Student: The target is RNA 2',3'-cyclic phosphodiesterase from Micrococcales: MRAFVALFPPADVVEHLGEFLAPRRAARGPQAGAIVPRWTRDEHLHLTLAFLPDLADRDLEELADRLAQAAAKRPLDLLRLAGGGAFPDPIDARVLWVGVQPESGHEQLARLAGSVRSAANSAGALVSGGAFTAHVTVARLARATRATRWLRVLQAYDGPDWQPEHLTLVRSHLGQGPHRTPRYEELGTFALGE

The starting minibinder is: MDELVAKVRIPLGEDNEYELVLEIVRRDDAYRVTVNLYNFANGREPILEHRTFTIPIGDRSADDLFDEALRRGLEIAREALRRYLRR

The two are predicted to dock like this:
């Protein structure tokens, strides 16, 4: 199965980000040479810690146990969503995202992501991806696009503080959501340490 | 006095093992752009490049200034990374 481990911001954080993005989401239709972003739905906003492209059902129980142990050892201080970025870069972008503050929170998230990836590897799960960048995807672009204006807008975002309380293991069902977006199925939640 | 315009993080390399940090401040009638390139591949935070340049504001829009800052900063970082990888 296709799965990931993530933090899901609480409703008030999601609402704050959604209010910031609303005028941009409602922007005029495509201008000559402009690409209209495909905005992430509010209920899909998340910060990915690990991506598991081919998780076997038989590994799920051990994965859950190891994720619970990893989560319990890694408390997080208050975080906020703030600033923006683009993948692969803002000159030639396919993904728009918001980042995290403070910088010590990014370091804590990187350590947590490392522990989550190690837990998944020890449970026999394949872990995909390179180095960790703490981000929440807010839009995708249909083709590579100069996104420096979007990035400047996103740099102004500064969200409320929140205390992450748990990790979530999610199964992603490709193309089974509205407009062929993924459908997310929660497989488990794991309390972070204090 | 300096006004922070942006601090932008751009992962670089095939496995995102490098990080460009661009800091853009407004000082008088110019943007001052600081380029820091970090290497995480062999441990934390050896700086592979540290560079500063300025962009006169003139009559240009904030969008155009920000675009130039990112383009030039990214070019500097990629050139520095190419030099490092050829050693």

All structures and binding effects here are computed, and none has been tested by experiment.

The first round changes leucine 74 to alanine in the binder's helix. What happens?

Tutor: The variant is predicted to bind far worse. Leu74 rests against Asp89 and Ile91 in a target loop, whereas with alanine the binder cannot be placed reliably. A methyl group is probably too short to fill that space. The starting design remains the reference.

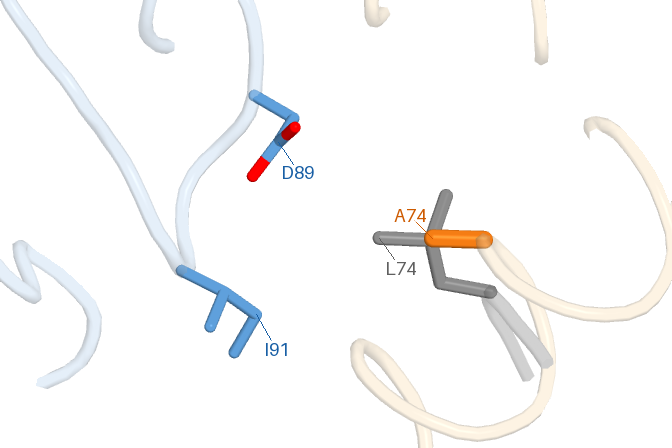
Leucine 74 to alanine beside target Asp89 and Ile91, with the old side chain gray, the new one orange and target residues blue. Each close-up shows one of several predicted models, with close polar atoms joined by dashes; the description keeps to bonds found in a majority of the models.

Student: What about arginine 71 to tyrosine, in the same helix?

Tutor: It is predicted to impair binding severely. Arg71 lies against target Ile91 and near the like charge of target Arg146. Removing that repulsion might seem helpful, yet tyrosine leaves no dependable binding arrangement. Perhaps a rigid ring cannot follow the surface as the flexible arginine does.

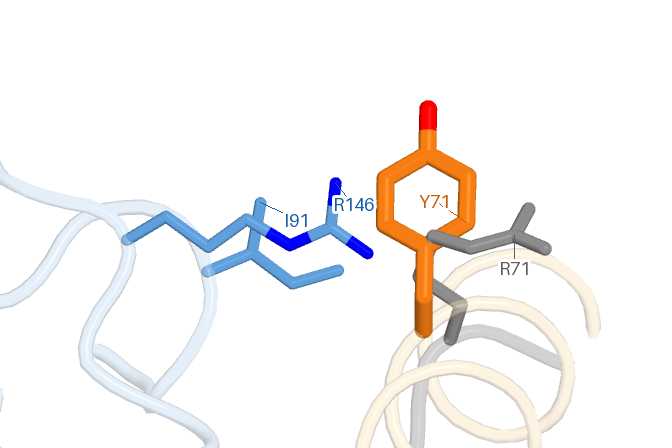
Arginine 71 to tyrosine, with target Ile91 and Arg146.

Student: How does phenylalanine 66 to methionine fare?

Tutor: This change is computed to be favorable and becomes the reference. Phe66 contacts Thr148, Leu151 and Arg152 on a target helix, and methionine keeps Thr148 and Arg152 but gives up Leu151. Elsewhere, binder Lys7 gains a backbone hydrogen bond to target Gln155, binder Asp63 settles against target Arg152, and binder Leu70 reaches target Ile91. A slimmer, more pliable side chain may let its neighbors sit closer.

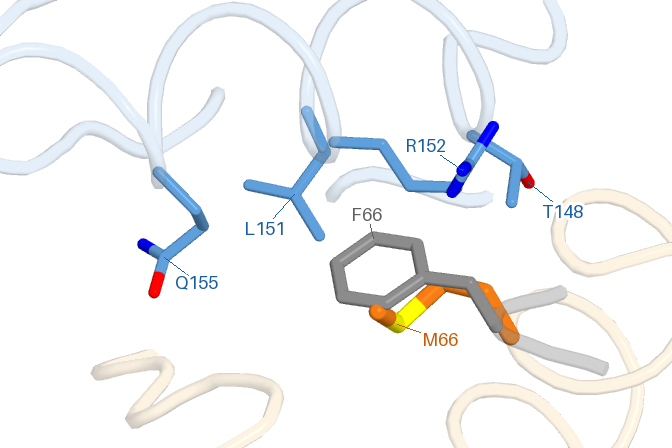
Phenylalanine 66 to methionine, with target Thr148, Leu151, Arg152 and Gln155.

Student: And arginine 51 to tyrosine, on the binder's fourth strand?

Tutor: That design is predicted to bind worse. Neither side chain makes lasting contact with the target, and although binder Phe40 now touches target Ala131, the contacts don't explain the decline. Arg51 stays.

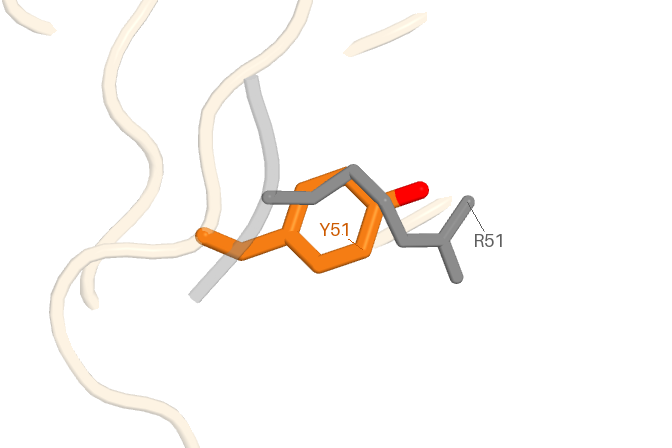
Arginine 51 to tyrosine, with no target residue near enough to be drawn.

Student: What comes of arginine 9 to glutamate, on the first strand?

Tutor: It is computed to be strongly unfavorable. Arg9 forms a salt bridge with target Glu103, and with glutamate the binder's position becomes uncertain. Reversing the charge removes an attraction and would put two acids together, a likely reason for the loss.

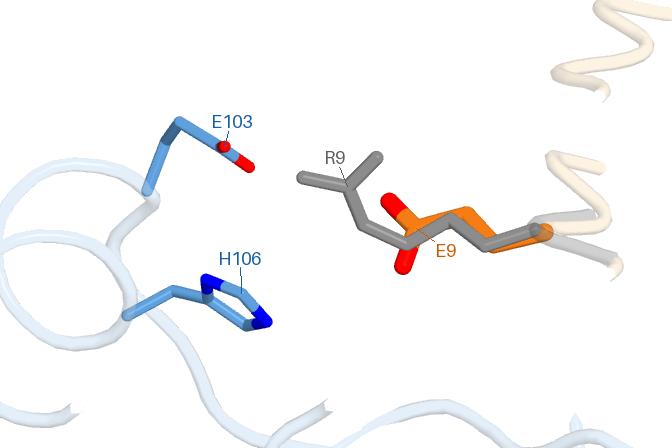
Arginine 9 to glutamate, overlaid on the earlier design's pose, with target Glu103 and His106.

Student: Back on the helix, what does leucine 70 to phenylalanine do?

Tutor: The change is predicted to impair binding. Leu70 nestles among target Pro90, Ile91 and Leu151, and the ring keeps these while adding Thr148. However, binder Met66 loses Thr148 and binder Asp63 loses its close fit against target Arg152, which binder Ala62 now touches. The extra bulk seems to displace useful neighbors, so leucine stays.

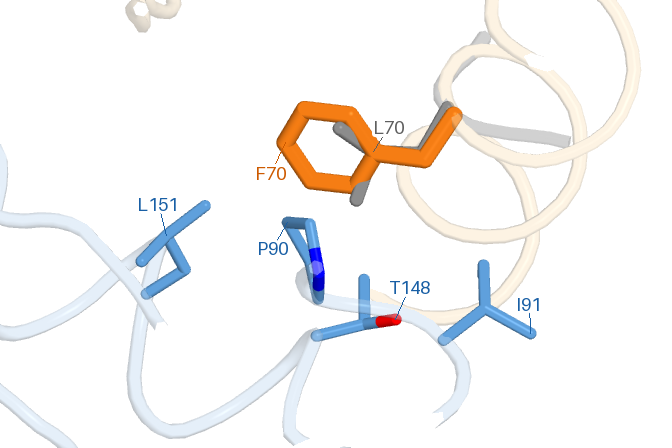
Leucine 70 to phenylalanine, with target Pro90, Ile91, Thr148 and Leu151.

Student: And leucine 70 to valine?

Tutor: Predicted binding is about the same. Valine retains target Pro90 and Ile91 and trades Leu151 for Thr148, which binder Met66 again stops touching. This site apparently accepts a smaller aliphatic group more readily than an aromatic ring. With no clear gain, the reference keeps leucine.

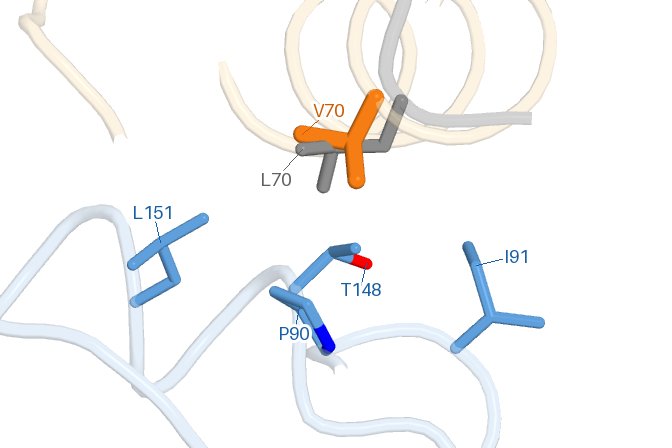
Leucine 70 to valine, with target Pro90, Ile91, Thr148 and Leu151.

Student: What is the effect of aspartate 63 to glutamate?

Tutor: It is computed to be roughly neutral. Asp63, on the binder's helix, lies against target Arg149 and Arg152 and forms salt bridges with both. The longer glutamate engages only Arg149. Keeping a negative charge by this basic patch may matter more than the exact pairing. Aspartate is retained.

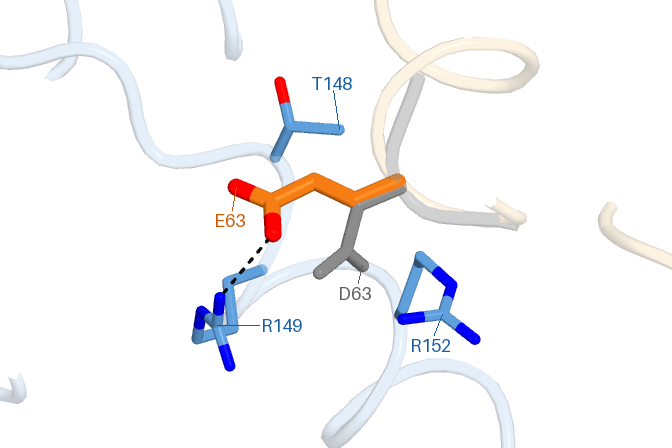
Aspartate 63 to glutamate, with target Thr148, Arg149 and Arg152.

Student: How about arginine 9 to leucine?

Tutor: The variant is predicted to bind much worse, and no trustworthy complex emerges. Leucine cannot replace the salt bridge to target Glu103. Since it carries no charge, repulsion alone is unlikely to explain the glutamate result, and losing arginine's attraction appears costly in itself.

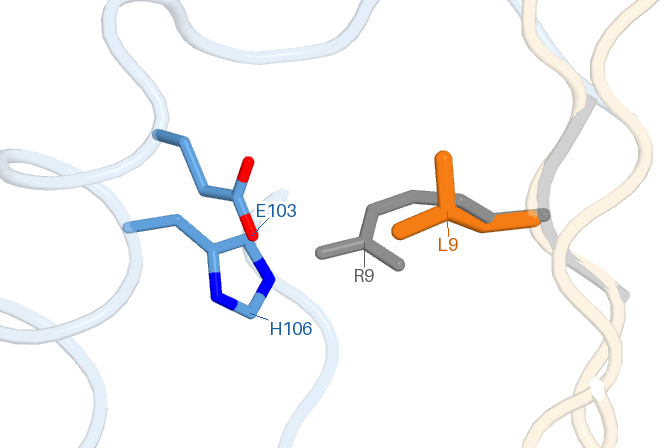
Arginine 9 to leucine, with target Glu103 and His106.

Student: What happens with leucine 74 to valine?

Tutor: This is predicted to impair binding greatly. In place of leucine's fit against target Asp89 and Ile91, there is no well-defined docking. Valine is hydrophobic but shorter, and its branching near the backbone suits helices less well. The swap tolerated at binder position 70 does not transfer here.

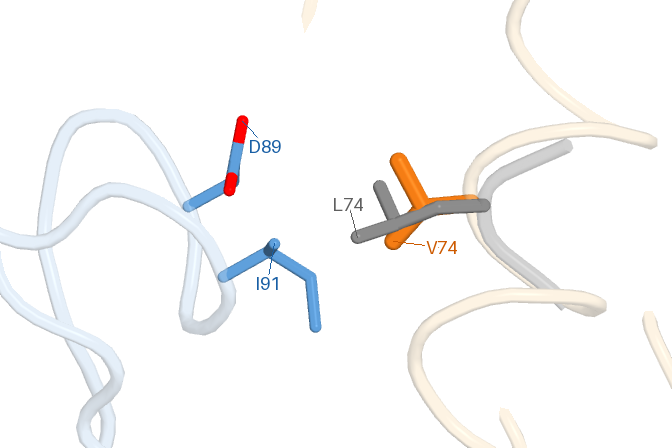
Leucine 74 to valine, with target Asp89 and Ile91.

Student: And aspartate 15 to arginine, in a binder loop?

Tutor: It is predicted to improve binding, and the reference now carries Arg15 along with Met66. Both the old and new residues make a backbone-to-backbone hydrogen bond with target Ala131. The new contact is elsewhere, a salt bridge from binder Arg44 to target Glu103. The altered charge or loop shape may help indirectly, but the new side chain's own contacts don't account for the gain.

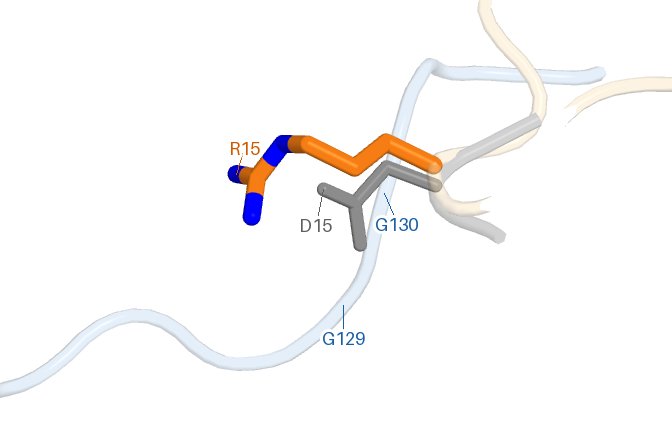
Aspartate 15 to arginine, with target Gly129 and Gly130.

Student: What does arginine 9 to methionine give?

Tutor: A design predicted to bind worse, so Arg9 stays. The salt bridge to target Glu103 disappears, and methionine only grazes target Trp97. Its long, flexible chain may mimic arginine's shape better than leucine or glutamate does, but none of these replacements supplies the positive charge.

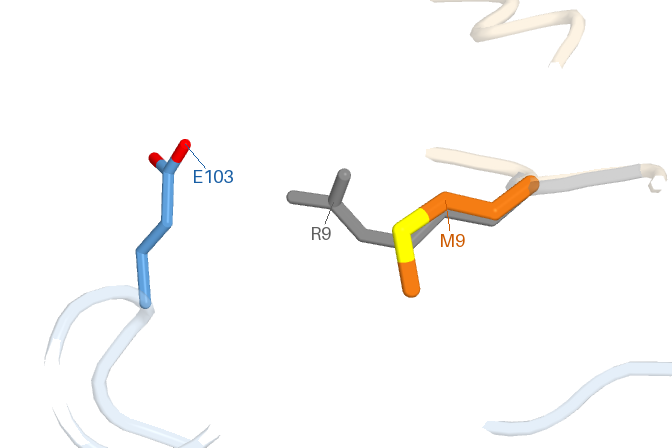
Arginine 9 to methionine, with target Glu103.

Student: How does arginine 78 to leucine turn out?

Tutor: It is computed to be highly unfavorable. Arg78, on the binder's helix, forms a salt bridge with target Asp89, and with leucine the binding mode is unresolved. That charge pair plausibly secures the helix to the target loop, something a nonpolar side chain cannot reproduce.

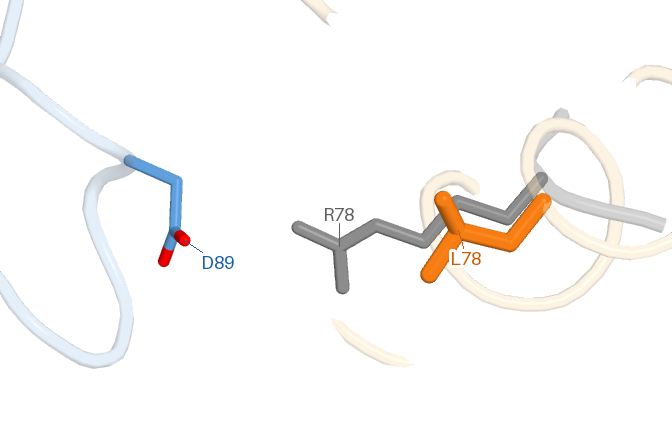
Arginine 78 to leucine, with target Asp89.

Student: What about proline 11 to tyrosine, on the first strand?

Tutor: This variant is predicted to bind better and becomes the reference. In the previous reference, Pro11 touches only target Phe87, while tyrosine spreads across Phe87, Trp97 and Thr133. Its ring probably suits this largely aromatic patch, and replacing proline may also ease the strand's geometry. Meanwhile, binder Lys7 pairs with target Glu103 as binder Arg44 lets go of it.

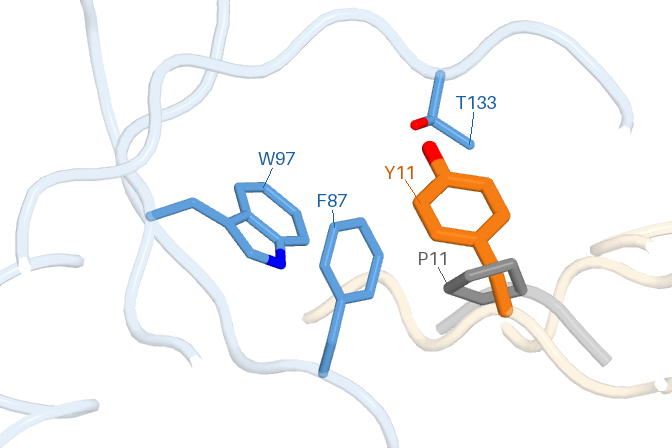
Proline 11 to tyrosine, with target Phe87, Trp97 and Thr133.

Student: And leucine 74 to asparagine?

Tutor: It is predicted to bind far worse, with no reliable placement on the target. Asparagine is close to leucine in shape but polar, making it a poor substitute against target Asp89 and Ile91. Together with alanine and valine, it suggests that this position needs both reach and nonpolar character. Leu74 stays.

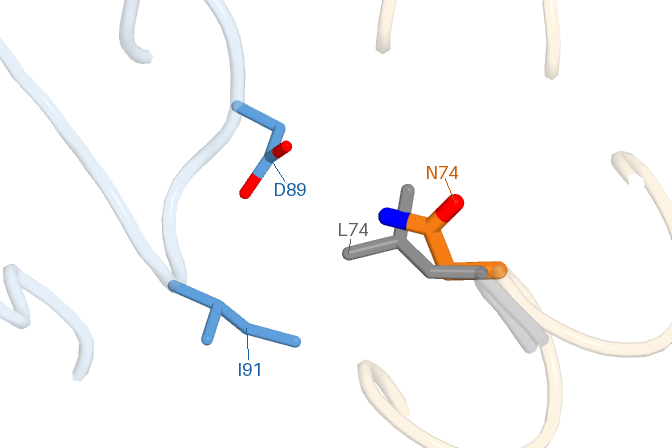
Leucine 74 to asparagine, with target Asp89 and Ile91.

Student: Which design is best overall?

Tutor: The one combining phenylalanine 66 to methionine, aspartate 15 to arginine and proline 11 to tyrosine. It is predicted to bind far better than the starting design, and its interface is modeled with confidence.

Its sequence is: MDELVAKVRIYLGERNEYELVLEIVRRDDAYRVTVNLYNFANGREPILEHRTFTIPIGDRSADDLMDEALRRGLEIAREALRRYLRR

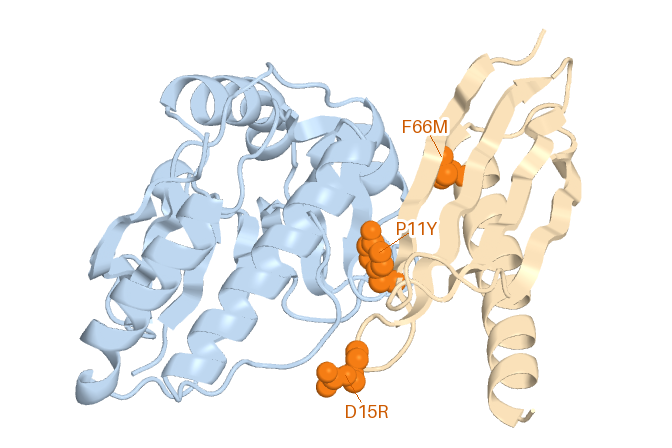
The whole final complex, with the target pale blue, the binder pale orange and side chains that differ from the start as orange spheres.

Student: What does this target want from a binder?

Tutor: The predictions favor a strand and a helix that combine matched charges with well-sized hydrophobic groups. On the binder's strand, that means positive Arg9 and Lys7 facing target Glu103, and aromatic Tyr11 over target Phe87, Trp97 and Thr133. In the nearby loop, arginine is preferred to aspartate at 15, though the contact with target Ala131 is through the backbone.

On the binder's helix, they favor Leu74 and Arg71 against target Ile91, Arg78 paired with target Asp89, flexible methionine at 66, leucine or valine at 70, and an acid at 63 facing target Arg149. Binder Asp67 also pairs with target Arg146 and hydrogen-bonds to Thr148, though no round tests it.

They argue against removing the positive charge at binder positions 9 or 78, putting a shorter or polar side chain at 74, and placing phenylalanine at 66 or 70 or tyrosine at 51 or 71.